# A nanobody against an anti-sigma factor antagonist

The surface that this nanobody (VHH) covered on its target, an anti-sigma factor antagonist, consisted mainly of one face of a helix and a neighboring strand near the N-terminus. The helix presented a mixture of aliphatic and acidic side chains. Nothing was measured in a laboratory: the structures were predicted, and each effect was judged from those predictions.

Target sequence: MTFSLNVENESPSRTTLHLHGRLDAQTFNEFDLAMLDVLPGLPEGGTVVLDLSALAYISSAGLRSIAKIRRTMRARNGHTLLLNPQPQVRKVFDIVKAVPLNEVFANAQELDEYLDHMQRQITGDEPASHS

Starting nanobody sequence: ELQLVESGGGLVQAGGSLTVSCAASGRGYSNYIMGWSRQAPGKERELVAGISRADSTLYADTVKGRFTISRDNAKNTLYLQMNSLKPEDTAMYYCAARQLRRGYYSEAYWGQGTQVTVSG

In silico complex, binder last:
Amino acid sequence: MTFSLNVENESPSRTTLHLHGRLDAQTFNEFDLAMLDVLPGLPEGGTVVLDLSALAYISSAGLRSIAKIRRTMRARNGHTLLLNPQPQVRKVFDIVKAVPLNEVFANAQELDEYLDHMQRQITGDEPASHS
Amino acid sequence: ELQLVESGGGLVQAGGSLTVSCAASGRGYSNYIMGWSRQAPGKERELVAGISRADSTLYADTVKGRFTISRDNAKNTLYLQMNSLKPEDTAMYYCAARQLRRGYYSEAYWGQGTQVTVSG
């Protein structure tokens, strides 16, 4: 097995995707097809979290898949966040700057602190308000 | 559970066109993500085209602009229209269905396949 996916709906506005194996030229289309099914289930402003703890490898095809998810979520005023990438995968993100490192988290507590901060900002102000 | 039967394969000359079909029987056809995969001798099976439950489509780069996936939920039938065929499109073409269950995409239900052979 070279790639598999588990979907965990943590709340109506937050879905965590657990990636296993390799996201490469042989597997990225299966992932993209699953995303066409998963992402519409999130509301405007929702969050998708990619749990990368079991992802051993990512290629340029996989980076494009993640970029596509980020574009889709941004268009809906949402967020794409990454959790616990293995060192080799994290280094790929850093080298090619495909994912902002401030959207990559070492554990669930760090991620939840970030999400709490974002939600407090939204509750206190409209996203377009800078005043 | 879903049973899938492909048809419409055959021999076609390069540059030609062919439509393959997949008849599905079983409950809940519209709740499945459907796709076409192909396998040439000595190669791994590859996803060629997919269609989500909301009819959004995805294509492998090698077939974009030449192949079109569609489905008719009233007839429980999936289609793959293949245009501008090339000898490298020669393969056994398989229909597959997946469903999300308890947080996992299910093991795919596969058809027996239909052979497409493109002669140059």

Residues are numbered sequentially along each chain, without an antibody numbering scheme. In the starting model, the binder's Ile33 (CDR1), Leu47 (framework), Ser52 and Leu58 (both CDR2) lay along the target helix. Binder Arg53 and Arg98 formed salt bridges with target Asp37 and Glu30, respectively. In CDR3, Gly103 and Tyr104 met the target strand, and Tyr105 reached both strand and helix. Each round altered the parent sequence, meaning the best design up to that point.

Round 1. The CDR3 pair L100I+Y104I was predicted to strengthen binding greatly. Binder Leu100 had only grazed target Val7, whereas Ile100 packed against it. Binder Tyr104 had rested on target Asn6, while Ile104 made only light contact with Leu5 and Asn6. Elsewhere, the binder's Ser52 and Arg53 gained contacts with target Asp37, Gly103 lost a hydrogen bond to target Asn6, and Tyr105 lost its packing on target Val7 and its hydrogen bond to Asp37. A closer nonpolar fit at Val7 may have helped, but neither replacement was tested alone. Both were carried forward.

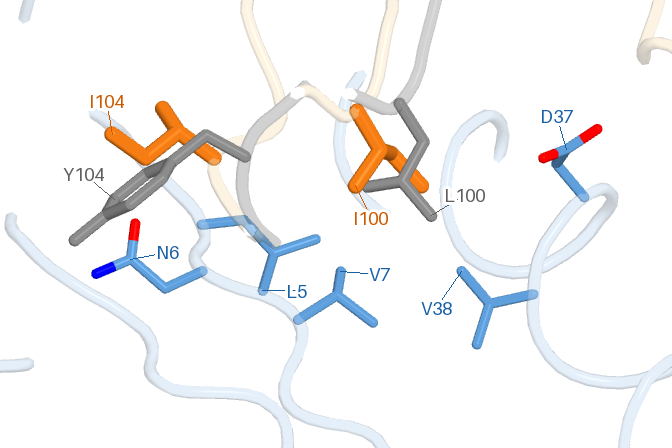
The L100I+Y104I replacements, with old side chains in gray, new ones in orange, and target Leu5, Asn6, Val7, Asp37 and Val38 in blue. Throughout, dashed lines are the polar contacts of just the one model drawn; the description keeps to bonds found in a majority of the models.

Round 2. The calculation disfavored I104R. Like the isoleucine before it, binder Arg104 merely brushed target Leu5 and Asn6, although it also reached Ser4. It formed no salt bridge, so a long, charged side chain may have been a cost with no return at this edge of the interface. The parent sequence kept Ile104.

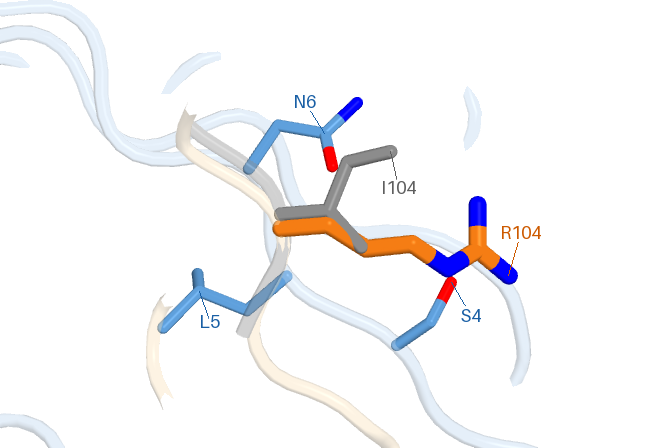
The I104R replacement beside target Ser4, Leu5 and Asn6.

Round 3. R98H, in CDR3, was predicted to be severely damaging. Binder Arg98 had lain against target Glu30 and Leu33 and formed a salt bridge with the glutamate. Histidine kept no consistent contact with the target, the nanobody shifted, and binder Arg53 lost its packing on target Asp37. Being shorter and mostly uncharged at neutral pH, histidine probably supplied neither the reach nor the charge suited to this acidic site. Arg98 was retained.

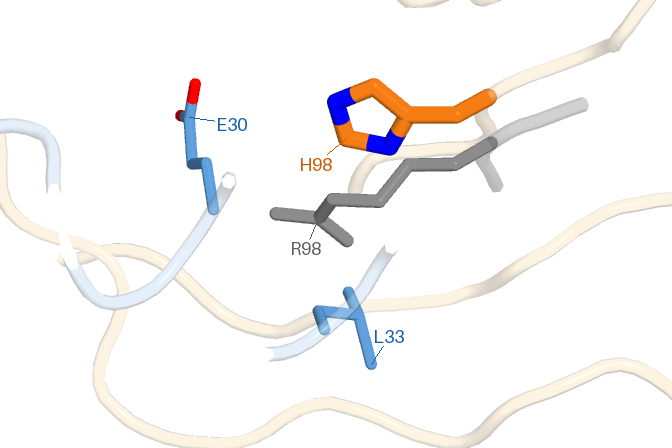
The R98H replacement with target Glu30 and Leu33.

Round 4. I33M+L58V left predicted binding essentially unchanged. Binder Met33 covered target Leu33 and Asp37 as isoleucine had, while Val58 kept the leucine's contacts with target Asn29 and Asp32 and added Leu33. Gains elsewhere, including a salt bridge from binder Asp61 to target Arg64, came with losses at target Leu33 and Asp37. The helix face seemed to accept more than one combination of nonpolar side chains. Neither replacement was adopted.

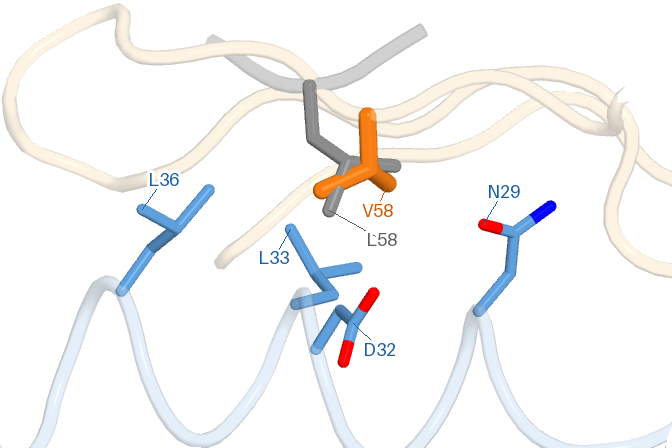
The L58V replacement with target Asn29, Asp32, Leu33 and Leu36.

Round 5. E107V, in CDR3, was computed to be favorable. Binder Glu107 had placed its negative charge close to that of target Glu30. Valine hardly touched Glu30, so the benefit most plausibly came from relief of repulsion, at the same carboxylate that paired with binder Arg98. A replacement can thus improve a modelled interface without adding any substantial contact. Val107 joined Ile100 and Ile104 in the parent sequence.

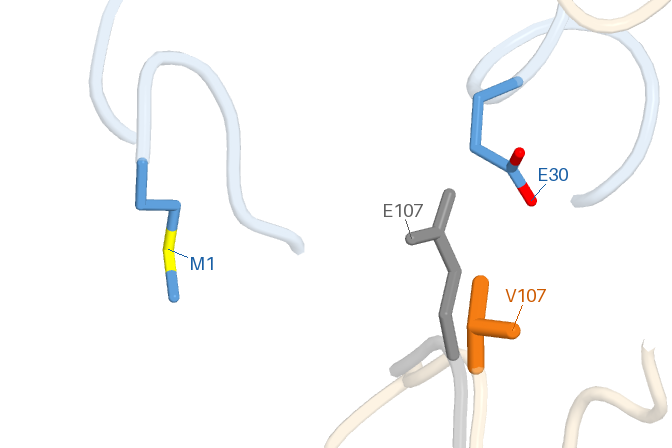
The E107V replacement with target Met1 and Glu30.

Round 6. The CDR2 replacement S56G was predicted to be tolerated, with no real gain. Binder Ser56 had rested against target Leu36, and glycine, lacking a side chain, gave up most of that contact. Binder Leu58 picked up packing on the same target leucine, which may have compensated. The parent sequence stayed as it was.

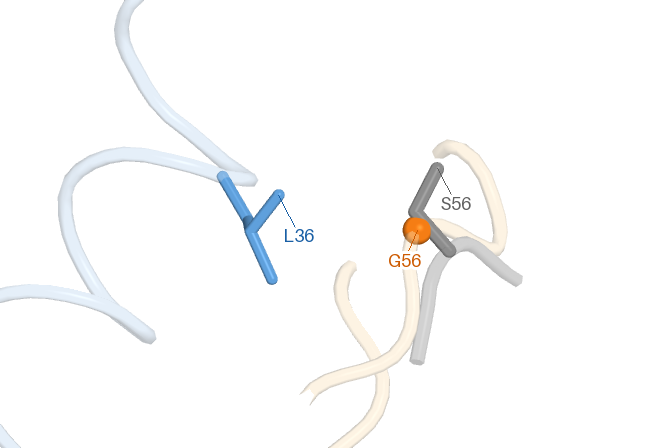
The S56G replacement next to target Leu36.

Round 7. Y105N was predicted to weaken binding sharply. In the parent sequence, binder Tyr105 made a main-chain hydrogen bond with target Leu5, packed against Leu5, Glu30 and Ala34, and was hydrogen-bonded to Glu30. Asparagine had only glancing contact with target Ser4 and Asn6. The backbone bond from binder Gly103 to target Val7 also disappeared, as did the packing of binder Arg98 on Glu30. The ring apparently filled the space between strand and helix and steadied the surrounding loop, which a small polar amide could not do. The replacement was discarded.

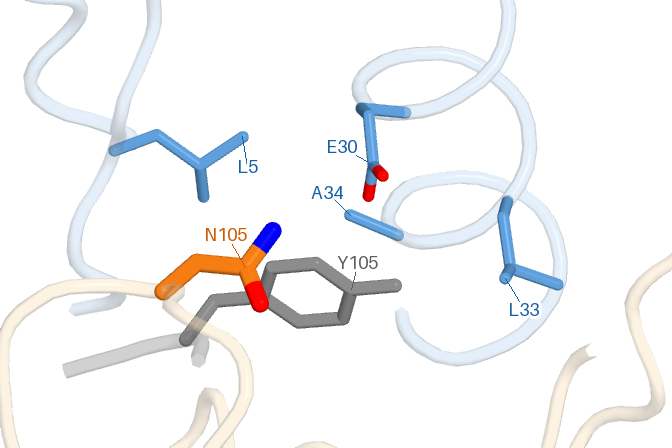
The Y105N replacement among target Leu5, Glu30, Leu33 and Ala34.

Round 8. The computed effect of L58N was neutral. Binder Leu58 had contacted target Asn29, Asp32 and Leu33, and asparagine settled against Leu33 and Leu36. Since a polar residue of similar size served about equally well, a hydrophobic side chain did not appear essential here. Leu58 remained in the parent sequence.

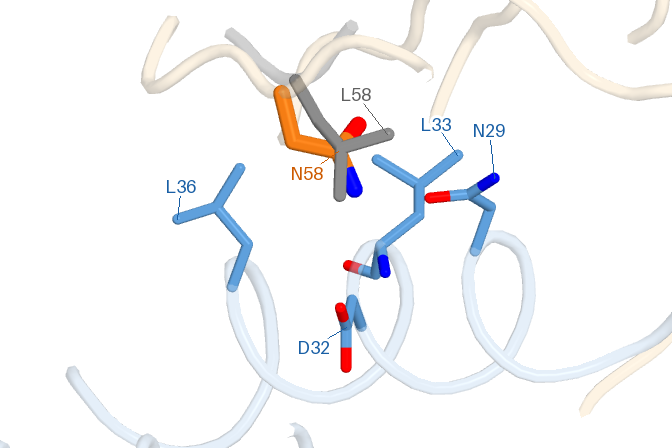
The L58N replacement with target Asn29, Asp32, Leu33 and Leu36.

Round 9. Y105F was predicted to be tolerated, ranking about level with the parent sequence. Binder Phe105 preserved the main-chain bond with target Leu5 and the packing on Leu5 and Ala34, but lost the tyrosine's hydrogen bond and packing with Glu30. Set beside round 7, this suggested that the aromatic ring did most of the work and that the hydroxyl was dispensable. With no advantage from the change, Tyr105 was kept.

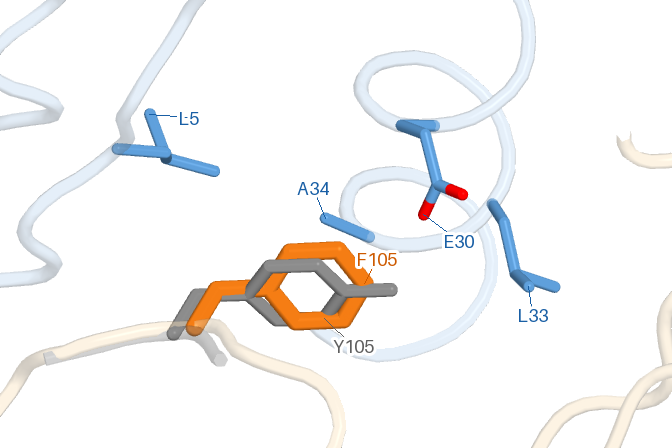
The Y105F replacement among target Leu5, Glu30, Leu33 and Ala34.

Round 10. The calculation neither favored nor disfavored G103M. Binder Met103 retained the glycine's backbone hydrogen bond with target Val7 and added packing against Val7 and Glu8. There was evidently room for a flexible side chain, although the extra contact brought no predicted benefit. The replacement was not carried forward.

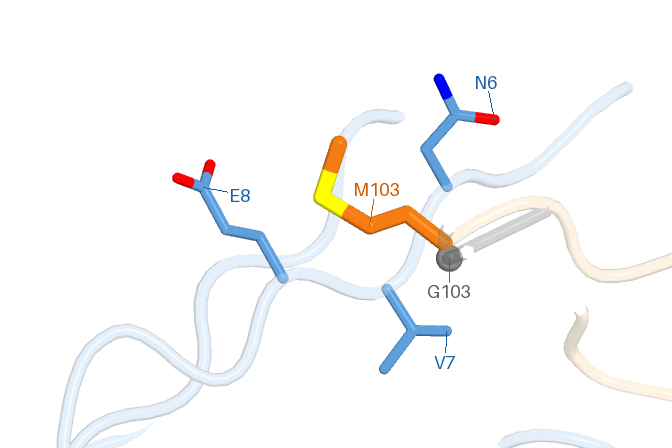
The G103M replacement alongside target Asn6, Val7 and Glu8.

Round 11. R53E, a charge reversal in CDR2, was computed to be unfavorable. Binder Arg53 had engaged target Asp37 through a salt bridge, packing and a hydrogen bond involving the backbone. Glutamate lost these and set one carboxylate near another. The likely cause was an attraction exchanged for a repulsion, consistent with the behavior of the acidic helix in round 5. Arg53 stayed.

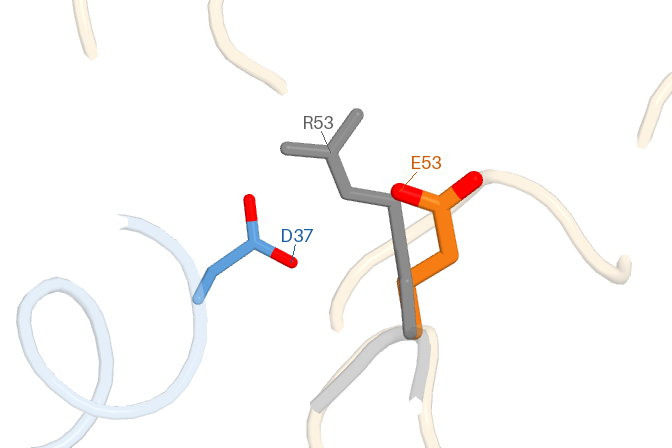
The R53E replacement with target Asp37.

Round 12. R53S+Y105R was strongly disfavored by the calculation. Binder Ser53 offered target Asp37 a hydrogen bond but no salt bridge. Binder Arg105 formed a hydrogen bond with target Ser4 and abandoned the tyrosine's contacts with Leu5, Glu30 and Ala34. New packing elsewhere, including binder Ile100 on target Ala34, did not make up the difference. Loss of the ring was a plausible cause in view of round 7, although the share of each replacement could not be separated. Both were rejected.

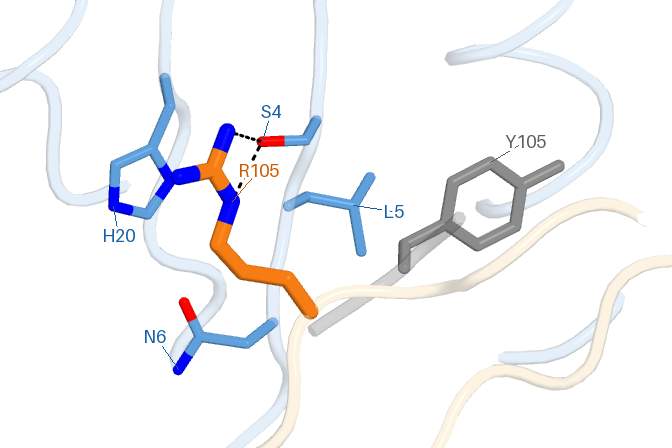
The Y105R replacement, with the old binder laid onto the new pose, near target Ser4, Leu5, Asn6 and His20.

Round 13. I104L made no appreciable difference to predicted binding. Either isomer at this binder position only skimmed target Leu5 and Asn6. With so little surface engaged, the branching of the side chain presumably mattered little. The parent sequence was unchanged.

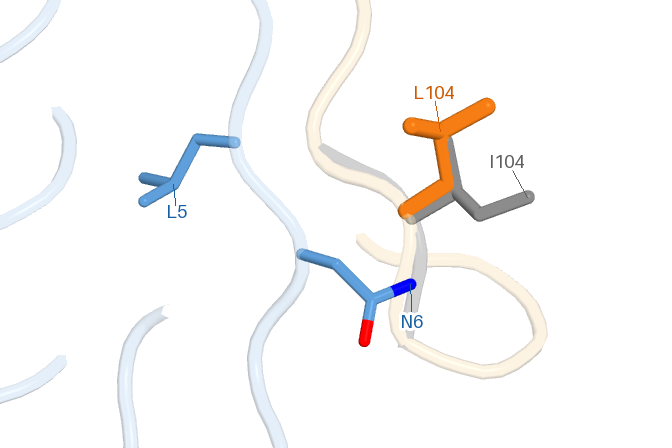
The I104L replacement beside target Leu5 and Asn6.

Round 14. Together, L58Q+G103S were predicted to be highly damaging. Binder Gln58 formed a hydrogen bond with target Asn29 and still lay against Asp32, but lacked the leucine's contact with Leu33. Binder Ser103 kept the main-chain bond with target Val7 and added a side-chain hydrogen bond to its backbone. These modest changes did not explain so large a loss, particularly as both positions had accepted other residues, including a polar one at 58. Neither replacement could be blamed alone, and neither was kept.

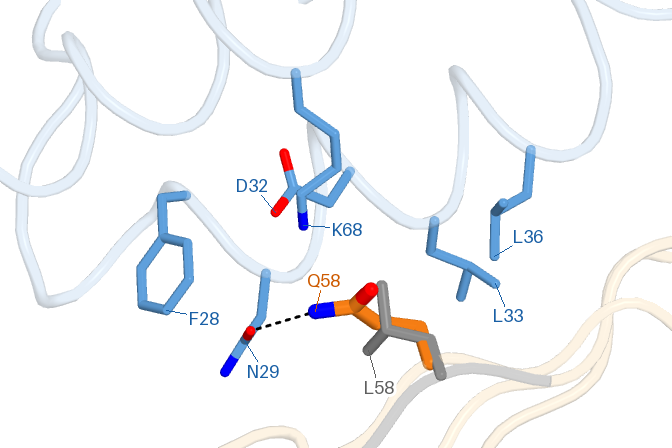
The L58Q replacement with target Phe28, Asn29, Asp32, Leu33, Leu36 and Lys68.

Round 15. I100Y+G103W was predicted to weaken binding. Binder Tyr100 packed against target Val7 as isoleucine had, and Trp103 preserved the backbone bond to that residue, while binder Ser52 lost its packing on target Leu36. Two bulky rings near the strand may have disturbed the seating of the nanobody, but the contacts gave little direct evidence. The parent sequence retained Ile100 and Gly103.

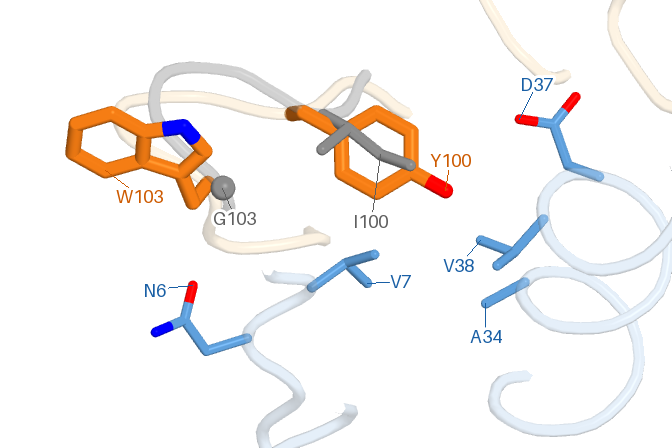
The I100Y+G103W replacements with target Asn6, Val7, Ala34, Asp37 and Val38.

Round 16. S56G+I104T was computed to be about neutral. As in round 6, binder Gly56 largely gave up target Leu36 while binder Leu58 gained it. Binder Thr104 stayed at the fringe of target Leu5 and Asn6, much like isoleucine, suggesting that this position could also take a small, uncharged polar residue. The pair was not adopted.

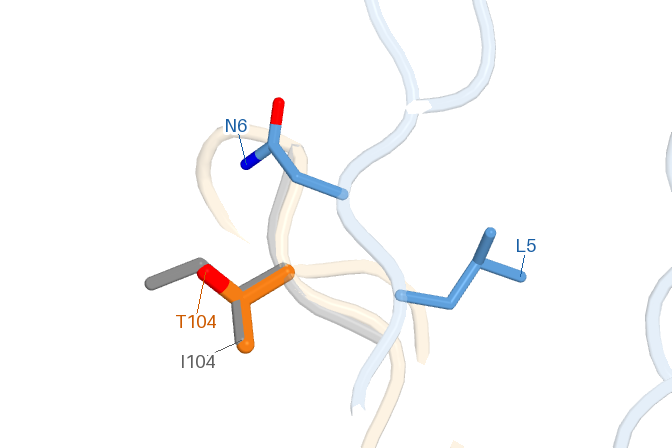
The I104T replacement beside target Leu5 and Asn6.

Round 17. With T57A, in CDR2, predicted binding stayed much the same. Binder Thr57 had only marginal contact with target Leu36, and the same was true of alanine. The threonine's hydroxyl and methyl groups therefore seemed to contribute little to recognition. The parent sequence again stood.

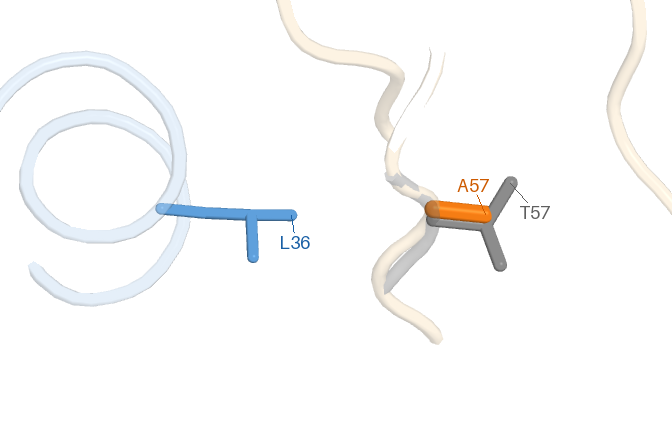
The T57A replacement next to target Leu36.

Round 18. I100V+Y105R was computed to be very unfavorable. Binder Val100 maintained the packing on target Val7, but Arg105 left the tyrosine's site to form a hydrogen bond with target Ser4 and lie against Asn6. The nanobody moved on the target, and packing was lost between binder Arg98 and target Glu30 and Leu33, and between binder Ser52 and target Leu36. A cost from Val100 could not be excluded, but every variant lacking an aromatic residue at 105 had fared far worse than its parent sequence. Both replacements were discarded.

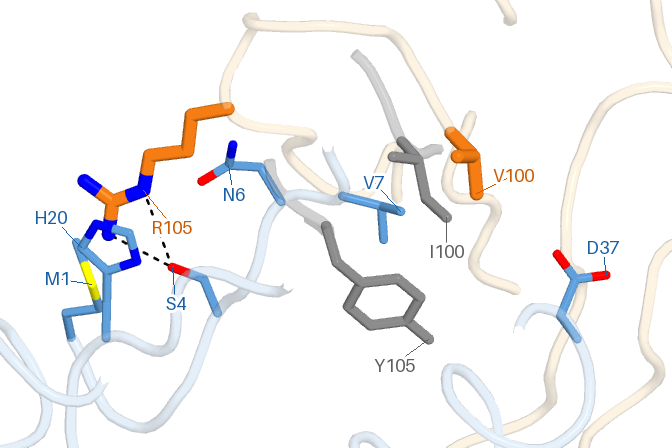
The I100V+Y105R replacements, with the old binder laid onto the new pose, near target Met1, Ser4, Asn6, Val7, His20 and Asp37.

The best design overall was the one from round 5, which differed from the start by L100I+Y104I+E107V. It was predicted to bind far better than the starting nanobody, and its interface was modelled with confidence.

Final nanobody sequence: ELQLVESGGGLVQAGGSLTVSCAASGRGYSNYIMGWSRQAPGKERELVAGISRADSTLYADTVKGRFTISRDNAKNTLYLQMNSLKPEDTAMYYCAARQIRRGIYSVAYWGQGTQVTVSG

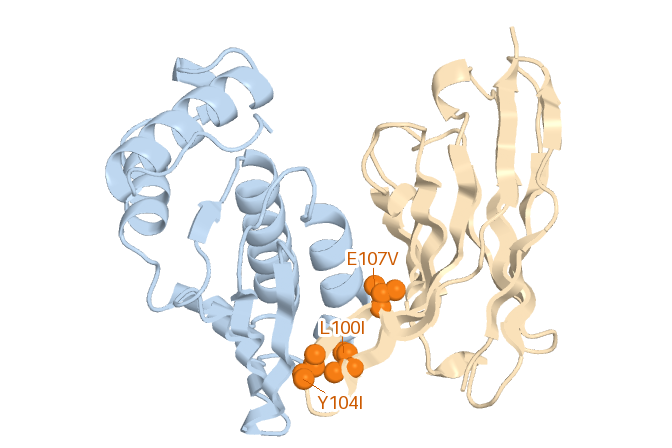
The whole final complex, with the target in pale blue, the binder in pale orange and the side chains that differ from the start as orange spheres.

Along the target helix, the predictions favored complementary charge: a binder arginine at 98 for target Glu30, another at 53 for target Asp37, and an uncharged residue such as valine at 107. Between helix and strand they favored an aromatic ring at binder position 105, either tyrosine or phenylalanine, lying on target Leu5 and Ala34. At the strand, the preferred design placed binder Ile100 against target Val7 and made main-chain hydrogen bonds from positions 103 and 105. The binder's Ile33, Leu47, Ser52 and Leu58 completed the cover over the helix.

The predictions allowed some latitude at binder positions 33, 56, 57, 58, 103 and 104, although tolerance of one replacement did not extend to every residue or pairing. They argued against acidic side chains facing target Glu30 or Asp37, histidine at binder position 98, loss of the ring at 105, arginine at 104, and the combinations L58Q+G103S and I100Y+G103W.